Nanobody substitutions at the interface with PqqD

The target was the pyrroloquinoline quinone biosynthesis peptide chaperone PqqD from Deinococcus.

Target sequence: MSLHLYRGARLRYDRTREQHVLLRAEEVTELNATAFEILSLCDGRSDAAVVAELLTRYPQADPAELAADVAEFLAEAQASQWIQRTEGTP

Starting nanobody, numbered sequentially along the chain: QVQLQESGGGLVQAGGSLRLSCAASGRTFSDYAMGWFRQAPGKEREFVATVSRSGGYTVYADFVKGRFTLSRDNAKNMVYLQMNSLKPEDTAVYYCGARLGSIFLADWPGKWYWGQGTQVTVSS

Structure prediction before any mutation:
Amino acid sequence: MSLHLYRGARLRYDRTREQHVLLRAEEVTELNATAFEILSLCDGRSDAAVVAELLTRYPQADPAELAADVAEFLAEAQASQWIQRTEGTP
Amino acid sequence: QVQLQESGGGLVQAGGSLRLSCAASGRTFSDYAMGWFRQAPGKEREFVATVSRSGGYTVYADFVKGRFTLSRDNAKNMVYLQMNSLKPEDTAVYYCGARLGSIFLADWPGKWYWGQGTQVTVSS
């Protein structure tokens, strides 16, 4: 399974707001650092690849704990239609 | 019943330091990510920092820039925010928060339980 931003969604830096935003379905959602960090990694890579990259950024983290935290974020982001998954297979 | 009680706020001169504390009552403290948000008058509540359930890693807002250190003591059900090099723009009510699960959900503040807040005032 590959992670992507939801169809038609884009990450942008809004210079007027001085803030990263998610643009989706004519909605603008302001993002803080944690949302932007993970969403920027949803570029076709797998869930495991997102976790691996974040482990390099948080080297003191327990890998199982970080993986669970990332999984929860991705589930909420998917439910909010910020991201989608494309299948390799069921 | 989970309750959060902040302490350690007050008035401090720019460049000074404060240490905020948050006492959590109840069981399962170690199942919660813990964090701090702040709200200045007339502004929206903004994320400051969160620490993972084990205390193994922390996420900070960009404006912190290494000035604040968040830690937790799961044996004592305590969370601490050490605030150094304080600036007048740090003036706000600081809220301790608890959330089951991921520290990466700081952007969903409606999923957090909050304390009543502690005032931090930084004079120039």
């Amino acid at each position: 399974m590959s992670l992507h931003l939801y169809r038609g969604a884009r990450l942008r830096y809004d210079r007027t707001r001085e803030q990263h935003v998610l643009l989706r379905a004519e909605e603008v959602t302001e993002l803080n650092a944690t949302a932007f960090e993970i969403l920027s990694l949803c570029d076709g890579r797998s869930d495991a690849a997102v976790v691996a990259e974040l482990l390099t950024r948080y080297p003191q983290a327990d890998p199982a704990e970080l993986a669970a935290d990332v999984a929860e974020f991705l589930a909420e982001a998917q439910a909010s239609q910020w991201i989608q998954r494309t299948e390799g297979t069921p | 019943q989970v309750q959060l009680q902040e302490s350690g706020g007050g008035l401090v001169q720019a460049g000074g330091s404060l240490r905020l504390s948050c006492a959590a009552s109840g069981r399962t403290f170690s199942d919660y990510a813990m964090g701090w948000f702040r709200q200045a008058p007339g502004k929206e509540r903004e994320f400051v920092a969160t620490v993972s359930r084990s205390g193994g890693y922390t996420v900070y807002a960009d404006f912190v820039k290494g000035r604040f250190t968040l830690s937790r003591d799961n044996a004592k059900n305590m969370v601490y925010l050490q605030m150094n090099s304080l600036k007048p723009e740090d003036t706000a009510v600081y809220y301790c928060g608890a959330r089951l699960g991921s520290i990466f959900l700081a952007d969903w503040p409606g999923k957090w339980y909050w304390g009543q807040g502690t005032q931090v005032t930084v004079s120039s």

All structures and effects on binding described here were computed, and none was tested by experiment.

The first mutant, p.Gly56Asn with p.Thr58Val, scored below the starting nanobody, which remained the template. Both CDR2 residues had only grazed the target, Gly56 at its Gln60 and Ala61, and Thr58 at its Tyr58. The mutant could not be placed reliably, and such light contacts offered little explanation.

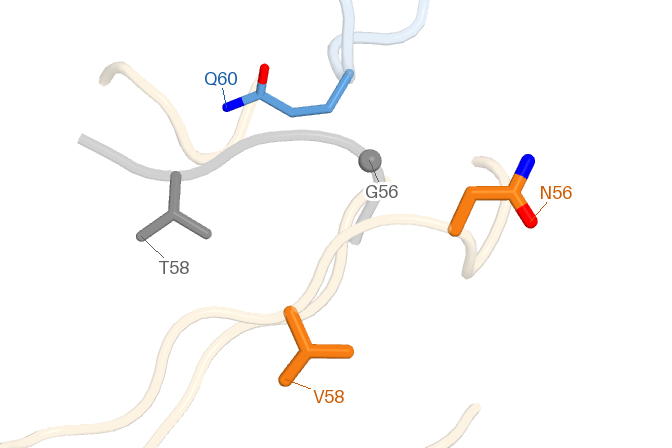
p.Gly56Asn and p.Thr58Val near target Gln60, with old side chains in gray, new ones in orange and target residues in blue. In every panel, a dashed line is a polar contact in that particular model; the description keeps to bonds found in a majority of the models.

With p.Tyr57Asp and p.Thr58Val, the nanobody was expected to be a weaker binder. Its Tyr57 had rested against target Tyr58, Ala61, Glu65 and Leu66 and hydrogen-bonded to Asp69. No dependable pose emerged, perhaps because aspartate removed the ring and brought negative charge toward two acidic residues.

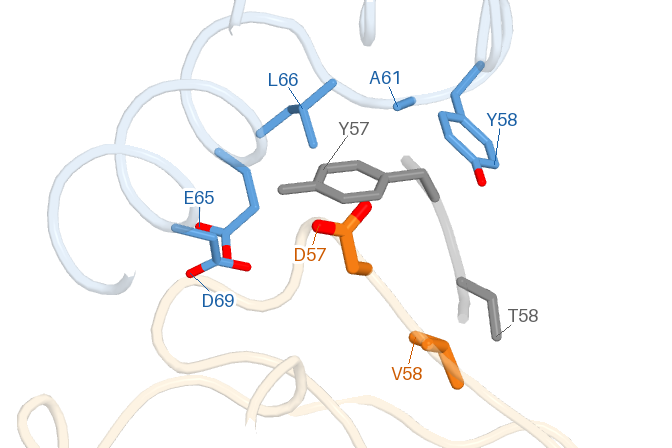
p.Tyr57Asp and p.Thr58Val with target Tyr58, Ala61, Glu65, Leu66 and Asp69.

In CDR3, p.Gly101Tyr with p.Phe104Leu scored below the template. Binder Gly101 had skimmed target Glu72, while Phe104 had nestled among Ile38, Leu66, Asp69, Val70 and Phe73. The mutant's placement was uncertain. Leucine may have underfilled that largely hydrophobic patch, or tyrosine may have crowded the loop.

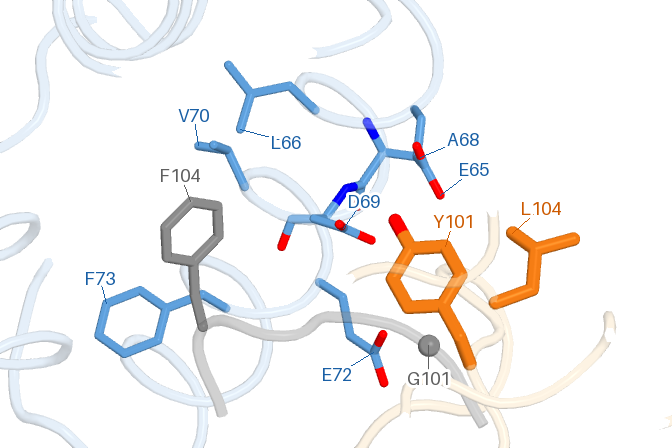
p.Gly101Tyr and p.Phe104Leu laid onto the template's pose, with target Leu66, Asp69, Val70, Glu72 and Phe73.

The mutant carrying p.Thr58Ala and p.Trp112Tyr scored above the template and replaced it. Binder Ala58 brushed target Tyr58 as threonine had, and neither residue at 112 made steady contact. Elsewhere, binder Ile103 settled against target Asp69, Phe104 lost target Leu66, and Lys111 lost its salt bridge to target Glu76. These shifts did not explain the gain, and neither substitution could be credited alone.

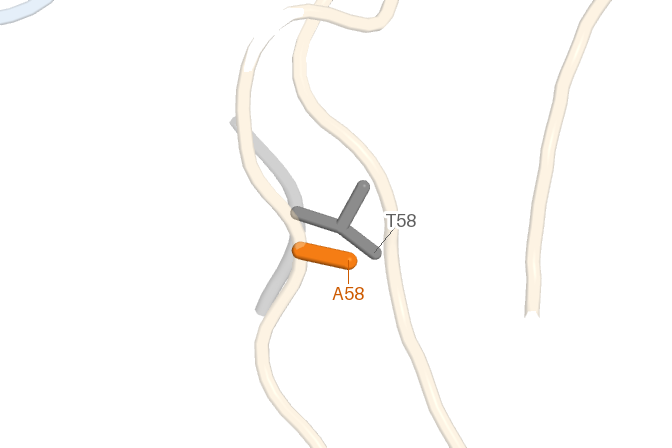
p.Thr58Ala, with no target residue close enough to be drawn.

Combining p.Ser52Thr and p.Asp107Gly gave what was expected to be a much weaker binder. Binder Ser52 had hydrogen-bonded to target Glu65, and Asp107 had lain against target Asn32 and bonded to its backbone. Both replacements made only glancing contact. The lost bonds probably outweighed a new salt bridge from binder Arg99 to target Glu76 and new packing of binder Pro109 on target Trp82.

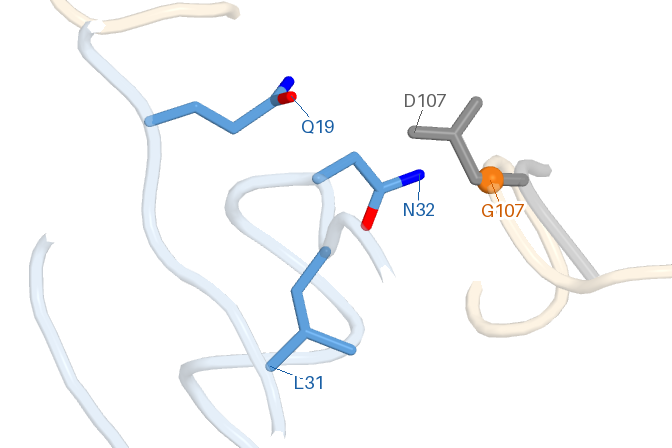
p.Asp107Gly with target Gln19, Leu31 and Asn32.

The pair p.Tyr57Phe and p.Ile103Ser scored far below the template. Both original residues had engaged target Asp69, Tyr57 by a hydrogen bond and Ile103 by packing. Phenylalanine lacks the hydroxyl and serine offers little nonpolar surface, so either change might explain why no reliable complex was modeled.

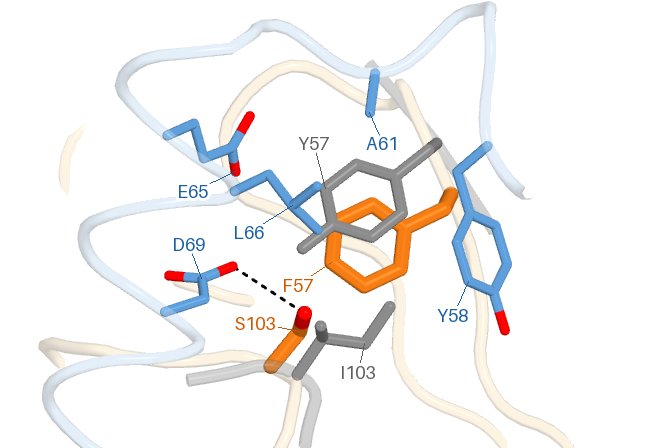
p.Tyr57Phe and p.Ile103Ser with target Tyr58, Ala61, Glu65, Leu66 and Asp69.

On its own, p.Trp108Asn scored about level with the template and was not kept. The tryptophan had covered target Phe73, Glu76, Ala77, Ser80 and Trp82, whereas asparagine held no steady contact. The pose shifted, and binder Val59 and Ile103 lost packing on target Tyr58 and Asp69, respectively. Target Glu65, however, gained a salt bridge from binder Arg53 and a backbone hydrogen bond from Tyr57, which may have compensated.

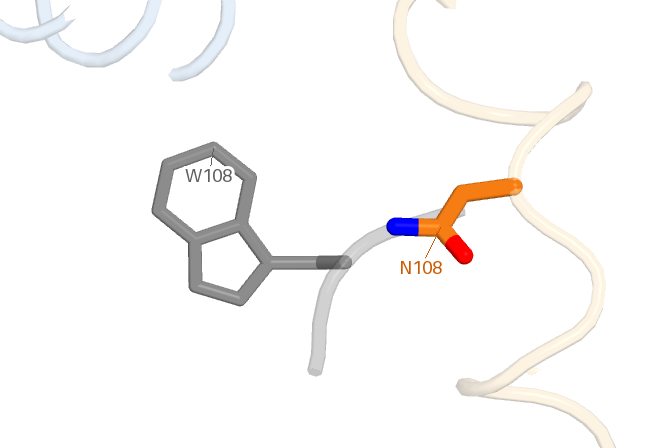
p.Trp108Asn with the old binder laid onto the new pose and no target residue close enough to be drawn.

Together, p.Ala58Ile and p.Asp107Ser were expected to make a weaker binder. Isoleucine, like alanine, hardly met target Tyr58. Serine still lay against target Asn32 but lacked aspartate's hydrogen bond to its backbone, a plausible though unisolated cause of the decline.

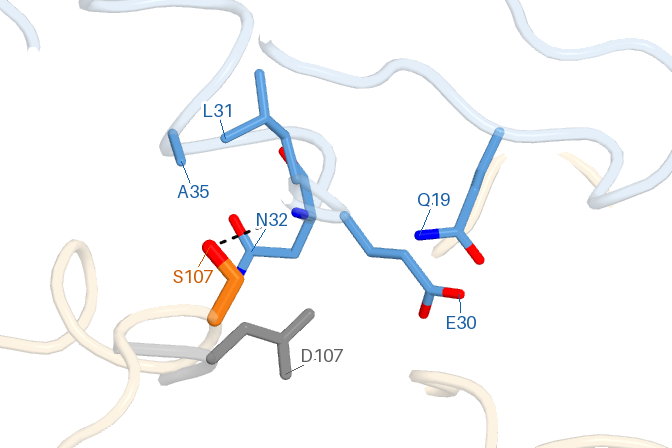
p.Asp107Ser with target Gln19, Glu30, Leu31, Asn32 and Ala35.

The single substitution p.Ser54Asn scored below the template. Serine had bonded to target Glu65 through both backbone and side chain. Asparagine kept the backbone bond, but its side chain merely leaned on the glutamate. Binder Gly56 gained a backbone bond to the same glutamate, while Tyr57 lost contact with target Tyr58. A short hydroxyl seemed better placed for this carboxylate than a longer amide.

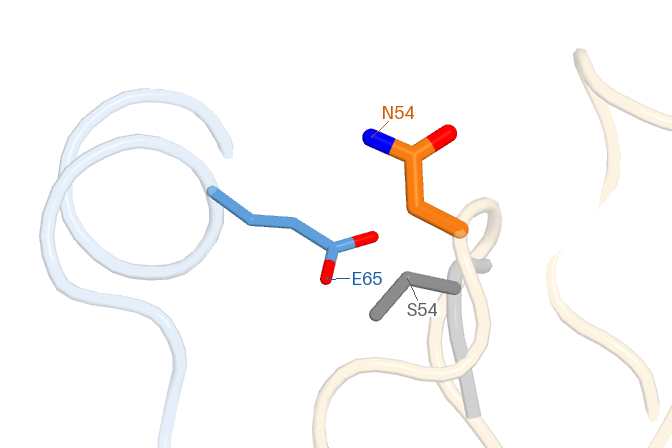
p.Ser54Asn with target Glu65.

A mutant with p.Ser52Glu and p.Trp108Ser was expected to be a far weaker binder. It had no trustworthy pose. Glutamate put a negative charge where serine had bonded to target Glu65, and the other change removed the ring lying on target Phe73 and Trp82. Since losing that ring had been tolerated before, charge repulsion was the likelier cause.

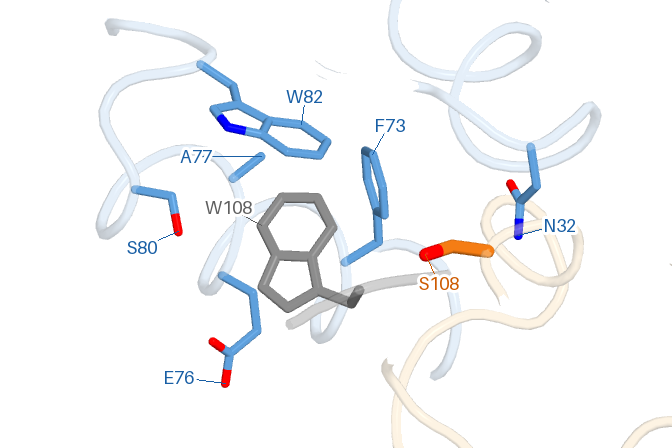
p.Trp108Ser laid onto the template's pose, with target Phe73, Glu76, Ala77, Ser80 and Trp82.

Introducing p.Ser54Asp and p.Leu105Glu left the mutant scoring well below the template. Binder Ser54 had bonded to target Glu65, and Leu105 had rested on target Glu72, Phe73 and Glu76. Both substitutions thus added carboxylates beside carboxylates, which could account for the lack of a convincing pose.

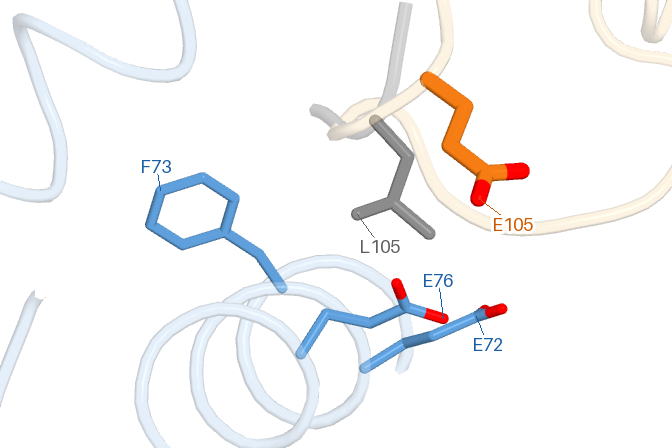
p.Leu105Glu with target Glu72, Phe73 and Glu76.

Next, p.Ala58Tyr with p.Gly101Lys scored far below the template. The small original residues had only brushed target Tyr58 and Glu72, respectively, and the mutant's position was unresolved. Lysine might seem suited to an acidic surface, but added bulk at either site, or the loss of glycine's flexibility, may have mattered more.

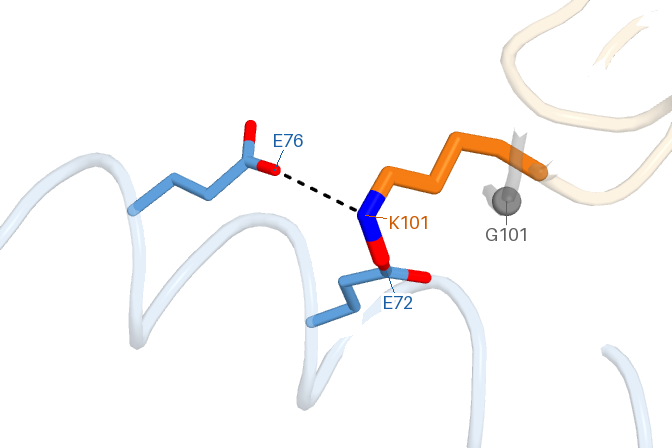
p.Gly101Lys with target Glu72 and Glu76.

With p.Asp107Asn alone, the nanobody was expected to be a much stronger binder, and it became the template. Aspartate had engaged only target Asn32. Asparagine hydrogen-bonded to the backbones of target Glu30 and Asn32 and to the Asn32 side chain, and it packed against Leu31, Asn32, Ala35 and Trp82. Binder Ala106 gained a backbone bond to target Asn32, binder Phe47 reached target Thr34, and binder Val59 exchanged target Tyr58 for Ala33.

An amide can both donate and accept hydrogen bonds, whereas a carboxylate only accepts, and this probably let the side chain settle against the target loop. Glycine and serine had also removed the charge, albeit in double mutants, without building such a network.

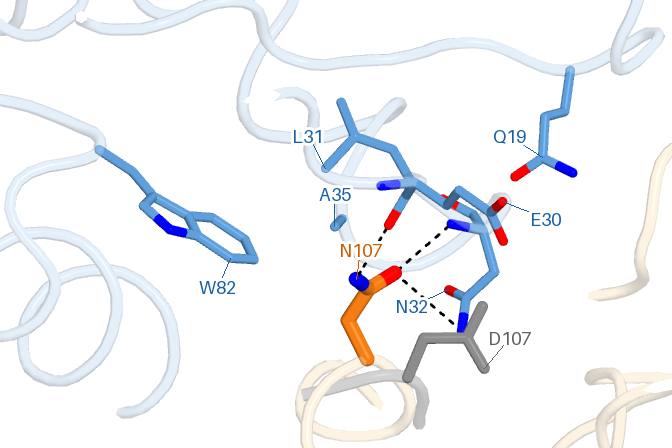
p.Asp107Asn with target Glu30, Leu31, Asn32, Ala35 and Trp82.

The substitution p.Tyr57Ile scored far below this template. Isoleucine kept contact with target Tyr58 and Ala61 but lost Leu66 and the hydrogen bond to Asp69. Binder Phe47 also left target Asn32 and Thr34. There were offsets: binder Arg53 formed a salt bridge with target Glu65, Phe104 regained target Leu66, and Glu44 no longer sat near the like-charged target Glu30. These apparently could not make up for tyrosine's reach and hydroxyl.

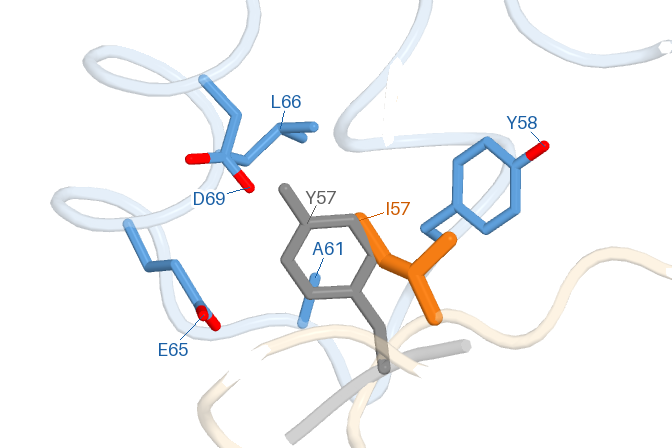
p.Tyr57Ile with target Tyr58, Ala61, Glu65, Leu66 and Asp69.

Pairing p.Ala58Lys with p.Leu105Val was expected to give a much weaker binder. In the template, Ala58 lay at the fringe of target Tyr58 and Leu105 rested on target Glu76. The mutant could not be positioned with confidence. Shorter, branched valine may have lost that packing, though the long lysine could equally have been responsible.

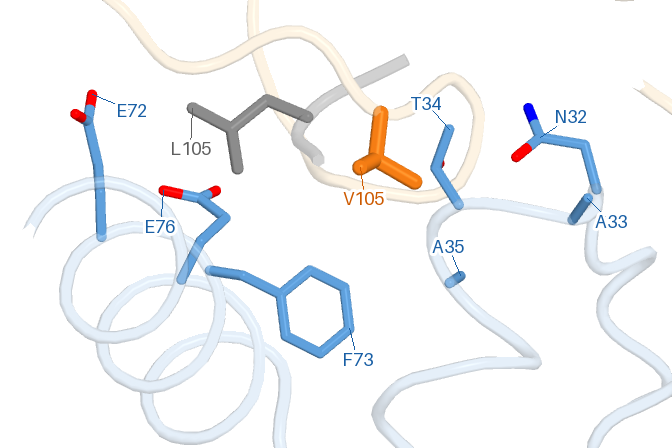
p.Leu105Val laid onto the template's pose, with target Glu72, Phe73 and Glu76.

The combination of p.Ser102Glu and p.Leu105Tyr scored far below the template. Binder Ser102 had fitted against target Asp69 and Glu72, bonding to the former's backbone and, through its own backbone, to the latter. No reliable pose was found. Glutamate was probably too large and wrongly charged there, and tyrosine may have overfilled leucine's place on target Glu76.

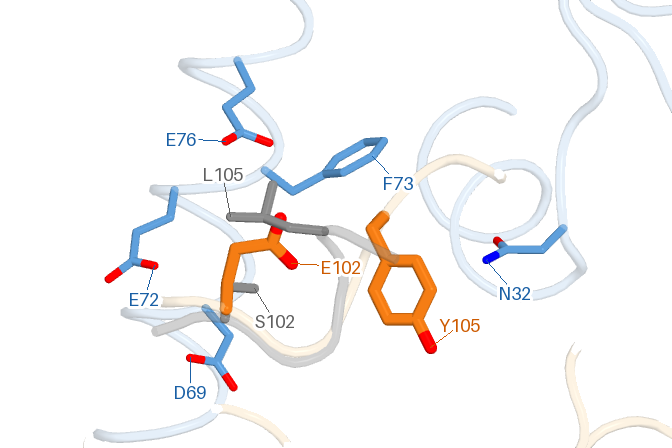
p.Ser102Glu and p.Leu105Tyr with target Asp69, Glu72, Phe73 and Glu76.

The p.Tyr57Val mutant was expected to be a far weaker binder. Like isoleucine, valine retained target Tyr58 and Ala61 but missed Leu66 and Asp69. The same offsets appeared at binder Arg53, Phe104 and Glu44, while Phe47 lost target Thr34 and Val59 lost target Ala33. Hydrophobic character alone again seemed insufficient at this position.

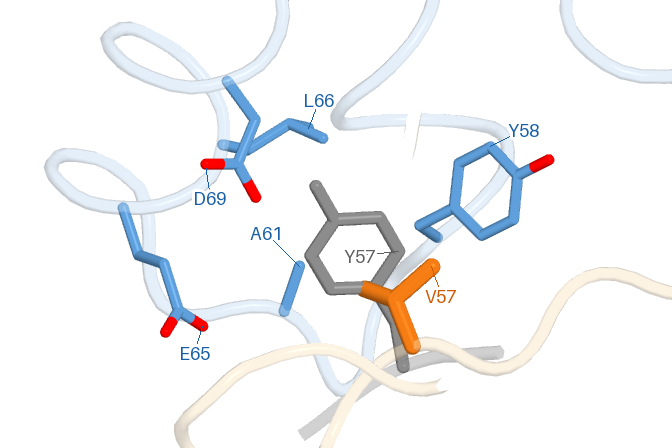
p.Tyr57Val with target Tyr58, Ala61, Glu65, Leu66 and Asp69.

The best design carried p.Thr58Ala, p.Asp107Asn and p.Trp112Tyr. It scored far above the starting nanobody, and its interface was modeled with confidence.

Final sequence: QVQLQESGGGLVQAGGSLRLSCAASGRTFSDYAMGWFRQAPGKEREFVATVSRSGGYAVYADFVKGRFTLSRDNAKNMVYLQMNSLKPEDTAVYYCGARLGSIFLANWPGKYYWGQGTQVTVSS

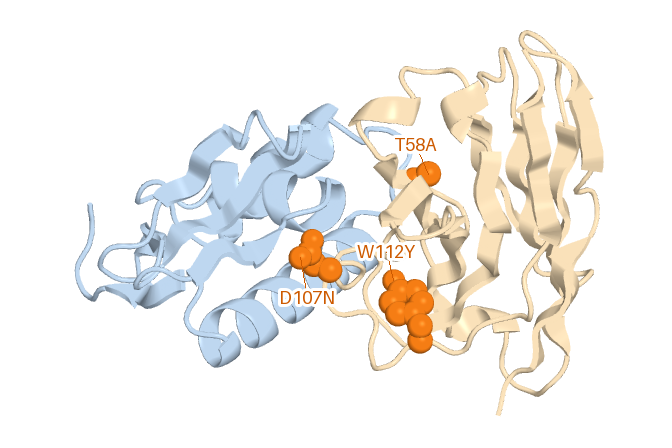
The final complex, with the target in pale blue, the binder in pale orange and side chains differing from the start as orange spheres.

The predictions favored a neutral amide at binder position 107, bonded to the target's Glu30 to Asn32 loop, and a tyrosine at 57, reaching both target Leu66 and Asp69. Serine was preferred at 54, facing target Glu65. Double mutants gave less direct support for serine at 52 and 102, phenylalanine at 104 in the hydrophobic patch around target Ile38, Val70 and Phe73, isoleucine at 103, leucine at 105, and small residues at 58 and 101. Binder Trp108 covered a broad surface, yet asparagine was tolerated there in an earlier template. The changes to avoid were those that shortened binder Tyr57, removed the bonding side chain at 107, or brought negative charge toward target Glu65, Asp69, Glu72 and Glu76.